Recognition of Ferrous Iron Transport Protein A by a Nanobody

The target is ferrous iron transport protein A from Candidatus Cloacimonadota; the sequence may be one domain of it.

Target sequence: MHSNRNRNRNRSRRFGARLFFAPKPCPCEKGECVPLKDLQEDQSAVITRNGNLATLERGLNQGMKITMFRNETSEPNLIIAVGDARYVLDRRLAAVIMVRVL

Starting nanobody: DVQLVESGGGSVQAGGSLRLSCAASGRTSSIVRMAWFRQAPGKEREFVVAIVVKTGYTSYADSVKGRFTISVDNAKDTVYLQMNSLKPEDTAVYYCAALTEENVYPDGGRYWGLGTQVTVSS

Computed backbone of the complex, before any changes:
């Protein structure tokens, strides 16, 4: 599993210390990543940022590889493949999930 | 395990053209994506263009669409960036980068060249 190994390890683990992980930085260089809604059909990508709890609980985490199965821009939903599973996803949610095209 | 060497940078007048090359060596069969990035003085490094090696799919930053073209020569493990209609705003160090299949995570897997300077004069 990918770890959050930036160089700044969790140094404050004692009683009473606040142990905070900063929000994971986007792994993209400026301009590199696109919203999932813009991924073309049959393209694979890796998720680089997702703050939506419901989709995170379904396994759409940073580092997950996905493939766009259906993306008709006139439709309110799109369909992605994650391994053997298919996920129907609201286009508005796909607009705020960022990916890096593979 | 992947080494990248850029070449082709230089100085040119606005409106001119340059062609950058990036030769890859080492474990080149593991490369899934080749890209160019650039960094102007005082600015953060930014995406220019990428190509997915297996499919040939390309993506361009809006600021370079229609002026820059990426291509790949798989026989030489080399990616090229043809830059036409250059503007002073394109002045930057240009970096070649490679993403390997096993290193899709943010902390690893992106290999960088040392960069090549492009300077576009008015």
């Amino acid at each position: 599993m990918h770890s959050n190994r930036n160089r700044n390890r969790n140094r404050s683990r004692r009683f009473g210390a606040r142990l905070f992980f900063a929000p994971k930085p986007c792994p993209c260089e400026k301009g590199e990543c696109v919203p999932l809604k813009d991924l073309q059909e049959d393209q694979s990508a890796v998720i680089t940022r997702n703050g939506n709890l419901a989709t995170l609980e379904r396994g759409l985490n940073q580092g997950m590889k996905i493939t766009m199965f259906r993306n008709e821009t006139s439709e309110p939903n799109l369909i992605i493949a994650v391994g053997d599973a298919r996920y129907v996803l609201d286009r508005r949610l796909a607009a705020v999930i960022m990916v890096r095209v593979l | 395990d992947v080494q990248l060497v850029e070449s082709g940078g230089g100085s040119v007048q606005a409106g001119g053209s340059l062609r950058l090359s990036c030769a890859a060596s080492g474990r080149t069969s593991s490369i899934v994506r080749m890209a160019w990035f650039r960094q102007a003085p005082g600015k953060e490094r930014e995406f220019v263009v990428a190509i997915v090696v297996k499919t040939g799919y390309t993506s361009y930053a809006d600021s370079v669409k229609g002026r820059f073209t990426i291509s790949v020569d798989n026989a030489k493990d080399t990616v090229y960036l043809q830059m036409n209609s250059l503007k002073p705003e394109d002045t930057a160090v240009y970096y070649c980068a490679a993403l390997t299949e096993e290193n899709v995570y943010p902390d690893g897997g992106r290999y960088w060249g040392l960069g090549t300077q492009v300077t576009v004069s008015s």

All structures and binding effects described here are computed predictions; none has been measured. Residues are numbered sequentially along each chain as shown, not by an antibody scheme.

1. The first template is the starting nanobody, and the first variant is R110A, in CDR3. It ranks far worse, so the template is kept. In the template, the binder's Arg110 forms a salt bridge with target Glu32 and a side-chain hydrogen bond to the backbone of target Pro27, although it also lies near the like-charged Arg100 of the target. Alanine can make neither polar interaction, which probably accounts for much of the predicted loss. The model does not place the variant reliably, so no new contacts can be described.

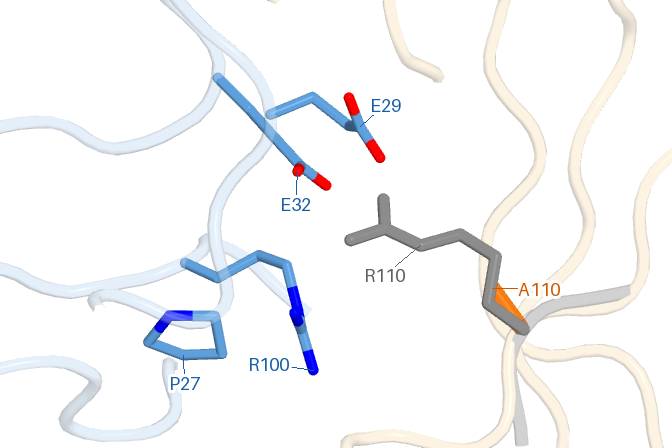
Close-up of R110A laid onto the earlier design's pose, with the old side chain gray, the new one orange, and target residues Pro27, Glu29, Glu32 and Arg100 blue. Each close-up shows one of several predicted models, with close polar atoms joined by dashes; the discussion ignores those that don't recur across predictions.

2. Y57A, in CDR2, is computed to be highly unfavorable, and the template is unchanged. The binder's Tyr57 rests against target residues Gln40, Gln43 and Val101, a surface that is partly polar and partly hydrophobic. Alanine has no aromatic ring and far less surface to offer, a likely reason for the predicted loss. Its own contacts remain unresolved, because the modelled complex is uncertain.

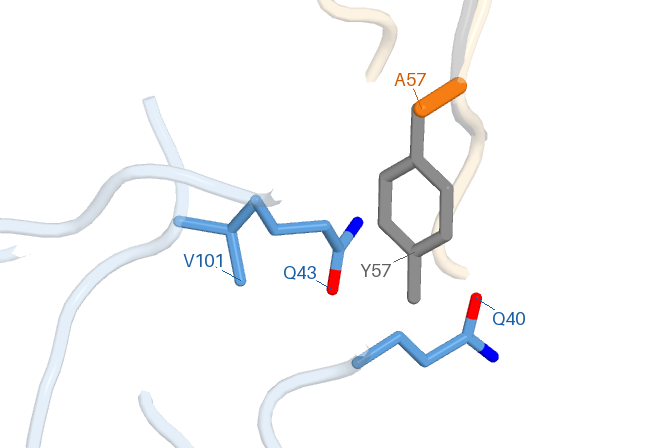
Close-up of Y57A laid onto the earlier design's pose, with target residues Gln40, Gln43 and Val101.

3. E101A/R110K combines two CDR3 mutations and ranks worse than the template, which stays in place. The binder's Glu101 has no lasting contact with the target, whereas Arg110 has the salt bridge to Glu32 and the hydrogen bond to the backbone of Pro27. Lysine preserves the positive charge of arginine but has a different polar group, so it may not replace both interactions. The share of each mutation cannot be separated, and the variant's interface is not predicted with confidence.

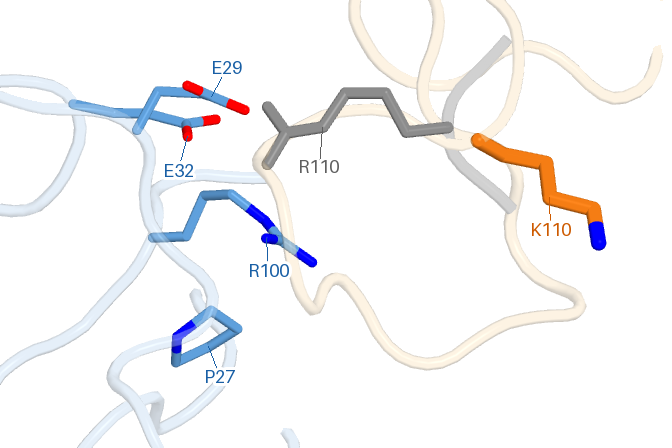
Close-up of R110K laid onto the earlier design's pose, with target residues Pro27, Glu29, Glu32 and Arg100.

4. Y57S is predicted to impair binding, and the template carries on unaltered. The mutation again removes the CDR2 tyrosine that covers Gln40, Gln43 and Val101 of the target. Serine keeps a hydroxyl group but not the ring, which suggests that a small polar side chain cannot stand in for the aromatic surface. Where serine would settle is not clear from the model.

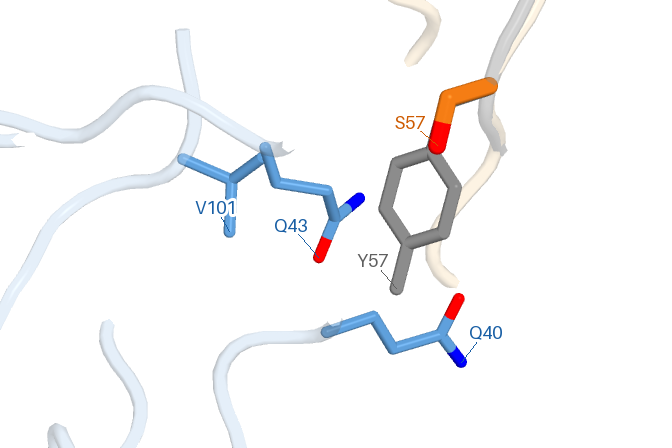
Close-up of Y57S laid onto the earlier design's pose, with target residues Gln40, Gln43 and Val101.

5. Y57R/D107Y, which changes CDR2 and CDR3 together, ranks far worse and is not carried forward. Arginine at binder position 57 is long but charged and non-aromatic, and it replaces the tyrosine that packs against Gln40, Gln43 and Val101. The binder's Asp107 has no steady partner on the target in the template. Loss of the aromatic ring is a plausible contributor, but the pair does not show which mutation matters more, and neither new side chain is placed reliably.

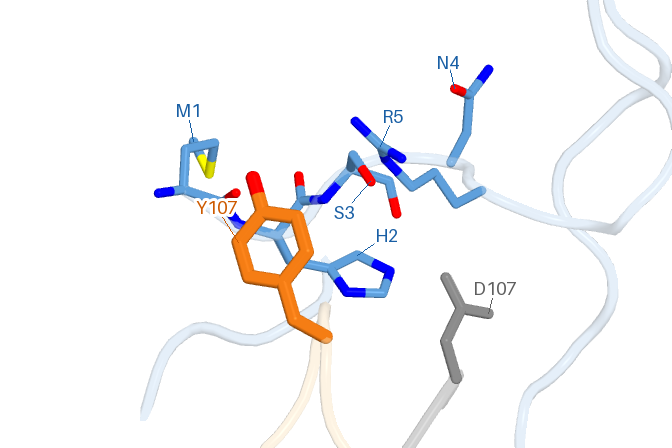
Close-up of D107Y laid onto the earlier design's pose, with target residues Met1, His2, Ser3, Asn4 and Arg5.

6. L99P, in CDR3, is computed to be unfavorable; the template remains the starting nanobody. The binder's Leu99 lies against the side chain of target Arg100. Proline is also nonpolar, but it is smaller and restricts the backbone, so the loop may no longer present the same surface. That remains an inference, since the variant has no dependable predicted pose.

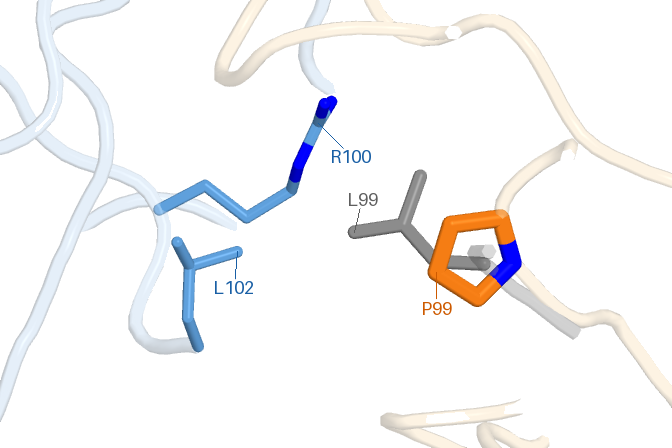
Close-up of L99P laid onto the earlier design's pose, with target residues Arg100 and Leu102.

7. R33I/R110K, joining a CDR1 mutation to one in CDR3, ranks far worse, and the template is retained. The binder's Arg33 forms a salt bridge with target Glu32, packs on Glu32 and Arg100, and uses its side chain to hydrogen-bond to the backbone of Val101. Isoleucine is uncharged and cannot form the salt bridge, a probable part of the predicted loss. R110K alters a second arginine that also pairs with Glu32, so the effect cannot be assigned to either mutation alone.

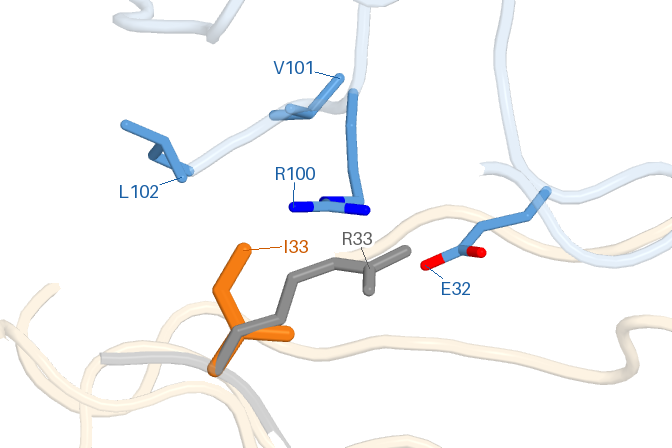
Close-up of R33I laid onto the earlier design's pose, with target residues Glu32, Arg100, Val101 and Leu102.

8. R33L is predicted to impair binding severely, and the template does not change. Here CDR1 position 33 is mutated alone. Leucine offers hydrophobic bulk, but it cannot reproduce the salt bridge to target Glu32 or the side-chain hydrogen bond to the backbone of Val101. The likely lesson is that an acidic partner makes a purely hydrophobic replacement costly. The model gives no trustworthy contacts for the leucine.

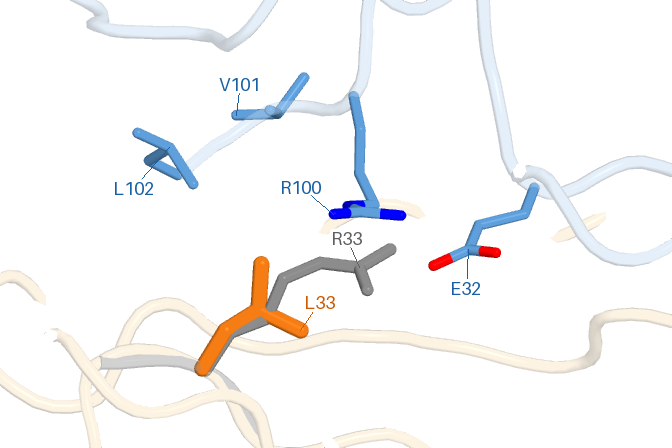
Close-up of R33L laid onto the earlier design's pose, with target residues Glu32, Arg100, Val101 and Leu102.

9. P106S, in CDR3, ranks better and becomes the new template. The binder's Pro106 packs on target Pro27 and Gln62; Ser106 keeps only a marginal contact with Pro27. Elsewhere, the binder's Arg33 loses its hydrogen bond to the backbone of Val101. The listed contacts therefore do not explain the predicted gain. Serine is more polar than proline and restricts the backbone less, so an easier loop conformation is possible, but the model does not establish this.

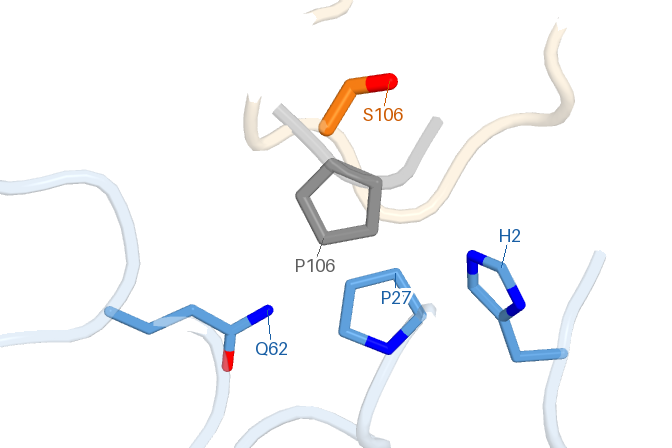
Close-up of P106S, with target residues His2, Pro27 and Gln62.

10. R33K/D107T, tested on the template carrying P106S, is computed to be highly unfavorable and is set aside. In this template, the binder's Arg33 still forms its salt bridge with target Glu32 and packs on Arg100, while Asp107 has no steady contact. Lysine retains the positive charge, yet it lacks arginine's broad, flat charged group and may be a poorer fit for this site. D107T is present too, so the loss cannot be credited to R33K alone, and the pose is uncertain.

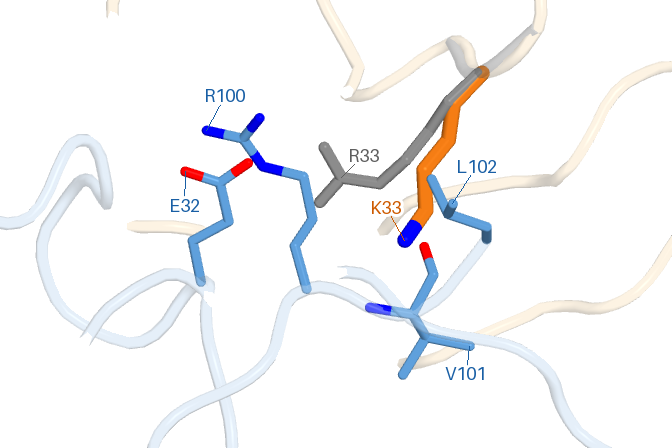
Close-up of R33K laid onto the earlier design's pose, with target residues Glu32, Arg100, Val101 and Leu102.

11. Y57W is predicted to improve binding, and the template now carries both P106S and Y57W. The binder's Tyr57 had packed on target Gln43 and Val101 and hydrogen-bonded to Gln43; Trp57 keeps the packing on Val101 but not the contacts with Gln43. The larger aromatic surface is a plausible benefit. Arg33 also gains side-chain hydrogen bonds to the backbones of Glu32 and Val101, whereas the binder's framework residues Glu44 and Glu46 lose contact with target Lys30.

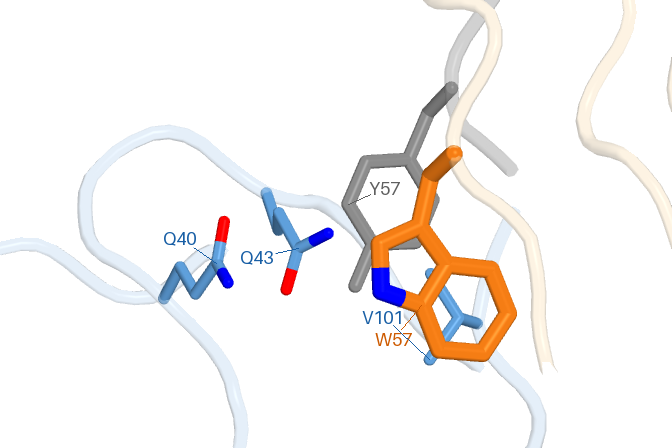
Close-up of Y57W, with target residues Gln40, Gln43 and Val101.

12. E101Q, in CDR3, ranks worse, leaving the template with P106S and Y57W. The binder's Glu101 makes no steady contact with the target, while Gln101 only grazes Lys65. The mutation removes a negative charge, and Arg33 loses its hydrogen bond to the backbone of Glu32. These modest changes do not clearly explain the predicted loss.

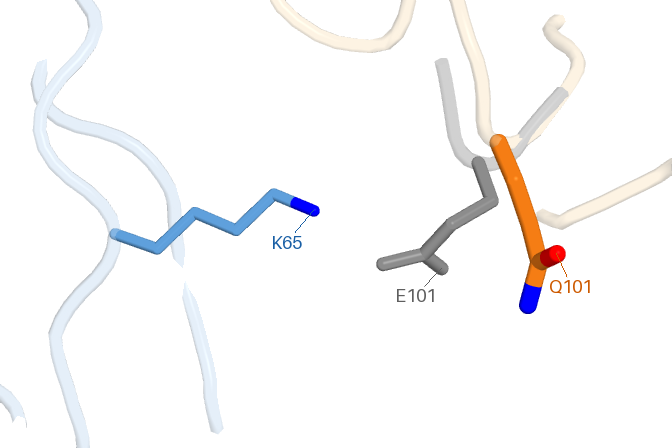
Close-up of E101Q, with target residue Lys65.

13. V52I, in CDR2, ranks about level with the template and is not adopted. Both valine and isoleucine pack on target Val101 and Leu102, so the extra carbon appears to add little. Other contacts shift in both directions: Glu44 and Glu46 again reach Lys30, and Trp57 reaches Gln43, but Arg33 loses its hydrogen bonds to the backbones of Glu32 and Val101.

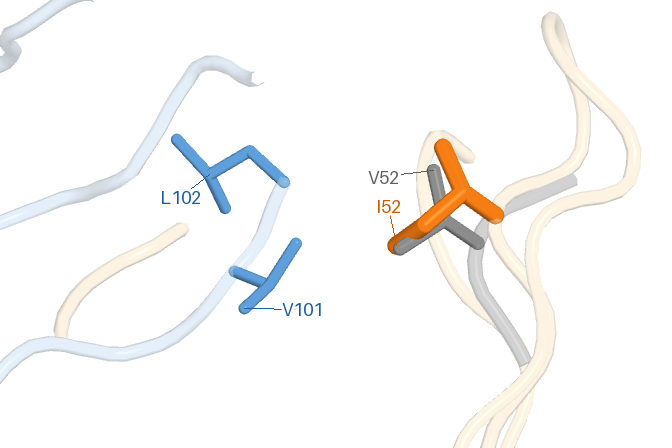
Close-up of V52I, with target residues Val101 and Leu102.

14. L99E is computed to be highly unfavorable, and the template is kept. The CDR3 leucine packs on target Arg100; glutamate instead forms a salt bridge with that arginine, but it also brings its negative charge close to target Glu32. Repulsion there may offset the new attraction. The whole pose shifts as well, and the binder's Tyr105 loses its packing on Pro27 and its hydrogen bond to Gln62.

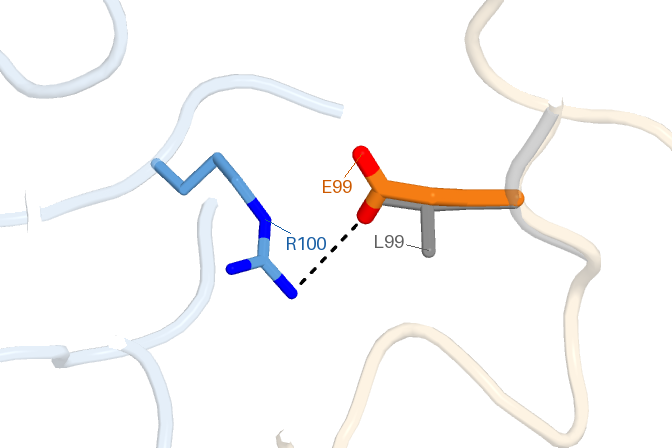
Close-up of L99E, with the old binder laid onto the new pose and target residue Arg100 shown.

15. V104P/Y105F, two neighboring CDR3 mutations, ranks far worse, so the template is unchanged. The binder's Val104 packs on target Val46 and Leu102 and makes a backbone hydrogen bond to Arg100; Pro104 loses that bond and the Leu102 contact. Phe105 still packs on Pro27, Thr48, Gln62 and Gly63, but without a hydroxyl group it cannot keep tyrosine's hydrogen bond to Gln62. These polar losses probably contribute, though the pose also shifts and the two mutations cannot be separated.

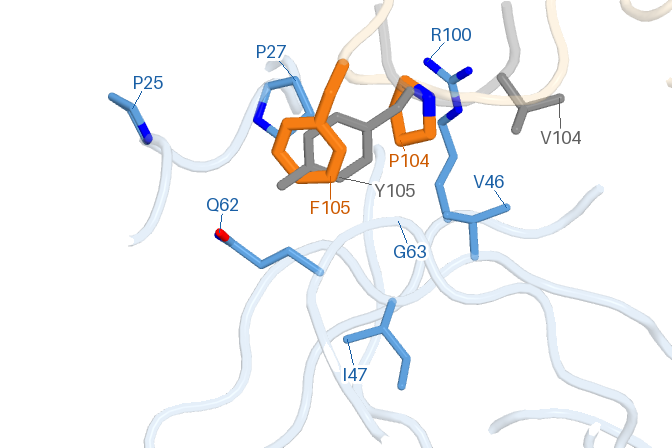
Close-up of V104P/Y105F, with target residues Pro25, Pro27, Val46, Ile47, Gln62, Gly63 and Arg100.

16. D107Y, in CDR3, is predicted to leave binding about the same, and the template stays as it is. The binder's Asp107 now packs on target Pro27; Tyr107 keeps this contact and adds packing on Glu29. The added aromatic surface seems to bring no clear net benefit, perhaps because it does not neutralize the charge of Glu29.

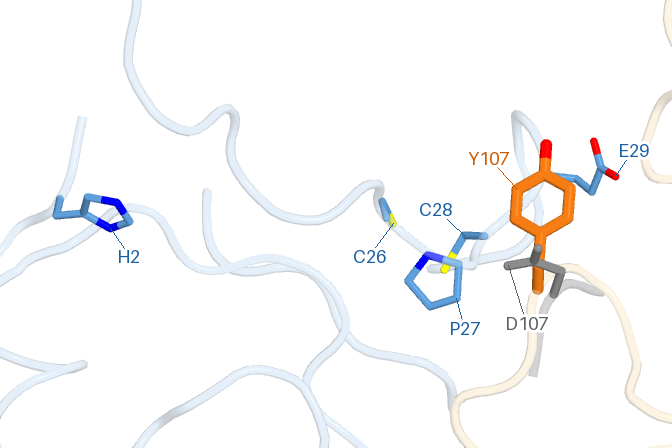
Close-up of D107Y, with target residues His2, Cys26, Pro27, Cys28 and Glu29.

17. V52N/D107R, pairing CDR2 with CDR3, ranks better and is carried forward. Val52 packed on target Val101 and Leu102; Asn52 keeps Leu102 and adds a side-chain hydrogen bond to its backbone. Arg107 retains the packing on Pro27, forms a salt bridge with Glu29 and hydrogen-bonds through its side chain to the backbone of Cys26. Replacing an acid with a base beside Glu29 is a plausible source of gain, but the two mutations are not tested separately. Trp57 loses its packing on Val101, and Arg33 loses its hydrogen bond to the backbone of Glu32.

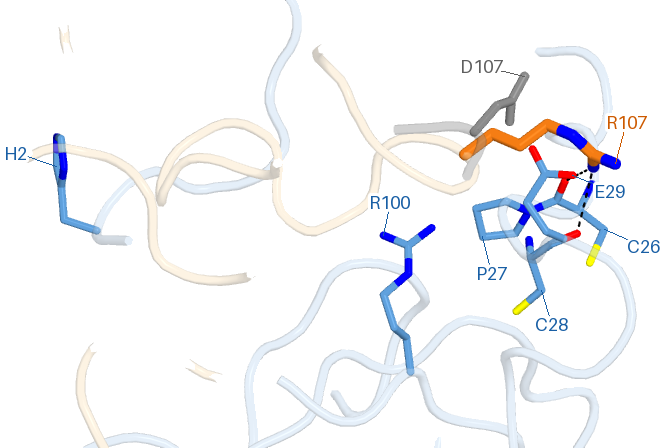
Close-up of D107R, with target residues His2, Cys26, Pro27, Cys28, Glu29 and Arg100.

The best design overall carries V52N, Y57W, P106S and D107R, and is predicted to bind far better than the starting nanobody: DVQLVESGGGSVQAGGSLRLSCAASGRTSSIVRMAWFRQAPGKEREFVVAINVKTGWTSYADSVKGRFTISVDNAKDTVYLQMNSLKPEDTAVYYCAALTEENVYSRGGRYWGLGTQVTVSS

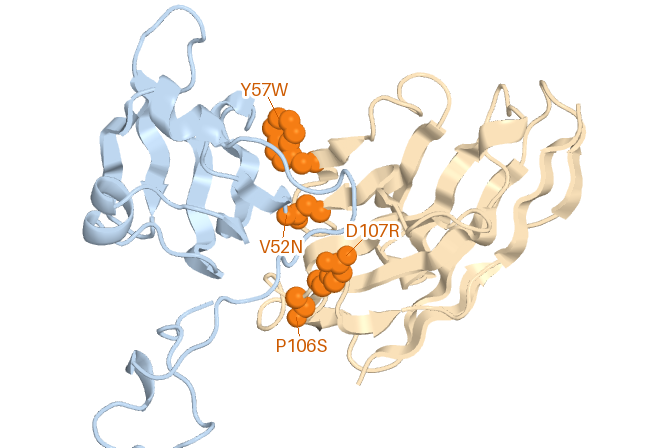
The whole complex, with the target pale blue, the binder pale orange, and side chains that differ from the start shown as orange spheres.

What this target wants from a binder

The predictions favor a binder that matches the target's acidic residues with well-placed arginines. At binder position 33, arginine serves Glu32 and the nearby backbone; leucine alone is highly unfavorable, and the variants with isoleucine or lysine also fail to improve, though each includes a second mutation. Arginine at position 107 is promising beside Glu29, but its gain comes together with V52N. Tyrosine at 107 is roughly neutral when tested alone.

Position 57 favors a large aromatic side chain near Gln40, Gln43 and Val101. Tryptophan ranks above tyrosine, while alanine and serine rank below it; arginine also fares badly, although in a paired variant. At position 52, valine and isoleucine are nearly equivalent, and asparagine is worth considering for its polar contact with Leu102's backbone, with its separate effect still unknown.

In CDR3, the predictions favor keeping Leu99 against Arg100 and avoiding proline or glutamate there. They also advise caution with the Val104 and Tyr105 pair, whose contacts combine packing with hydrogen bonds. Serine is preferred to proline at position 106, for reasons the contacts leave open. Glu101 is best retained despite its lack of a steady contact, since glutamine ranks worse alone and alanine does so in a pair.

Arg110 matters in the starting design, where alanine is very unfavorable, but it has no listed contact in the best design's interface, so its role there is uncertain. That interface also includes framework contacts: Arg45 pairs with Glu29, Phe47 hydrogen-bonds through its backbone to Lys30, and Glu44 and Glu46 lie against Lys30. None of these was mutated, so they are reasonable to preserve but remain untested.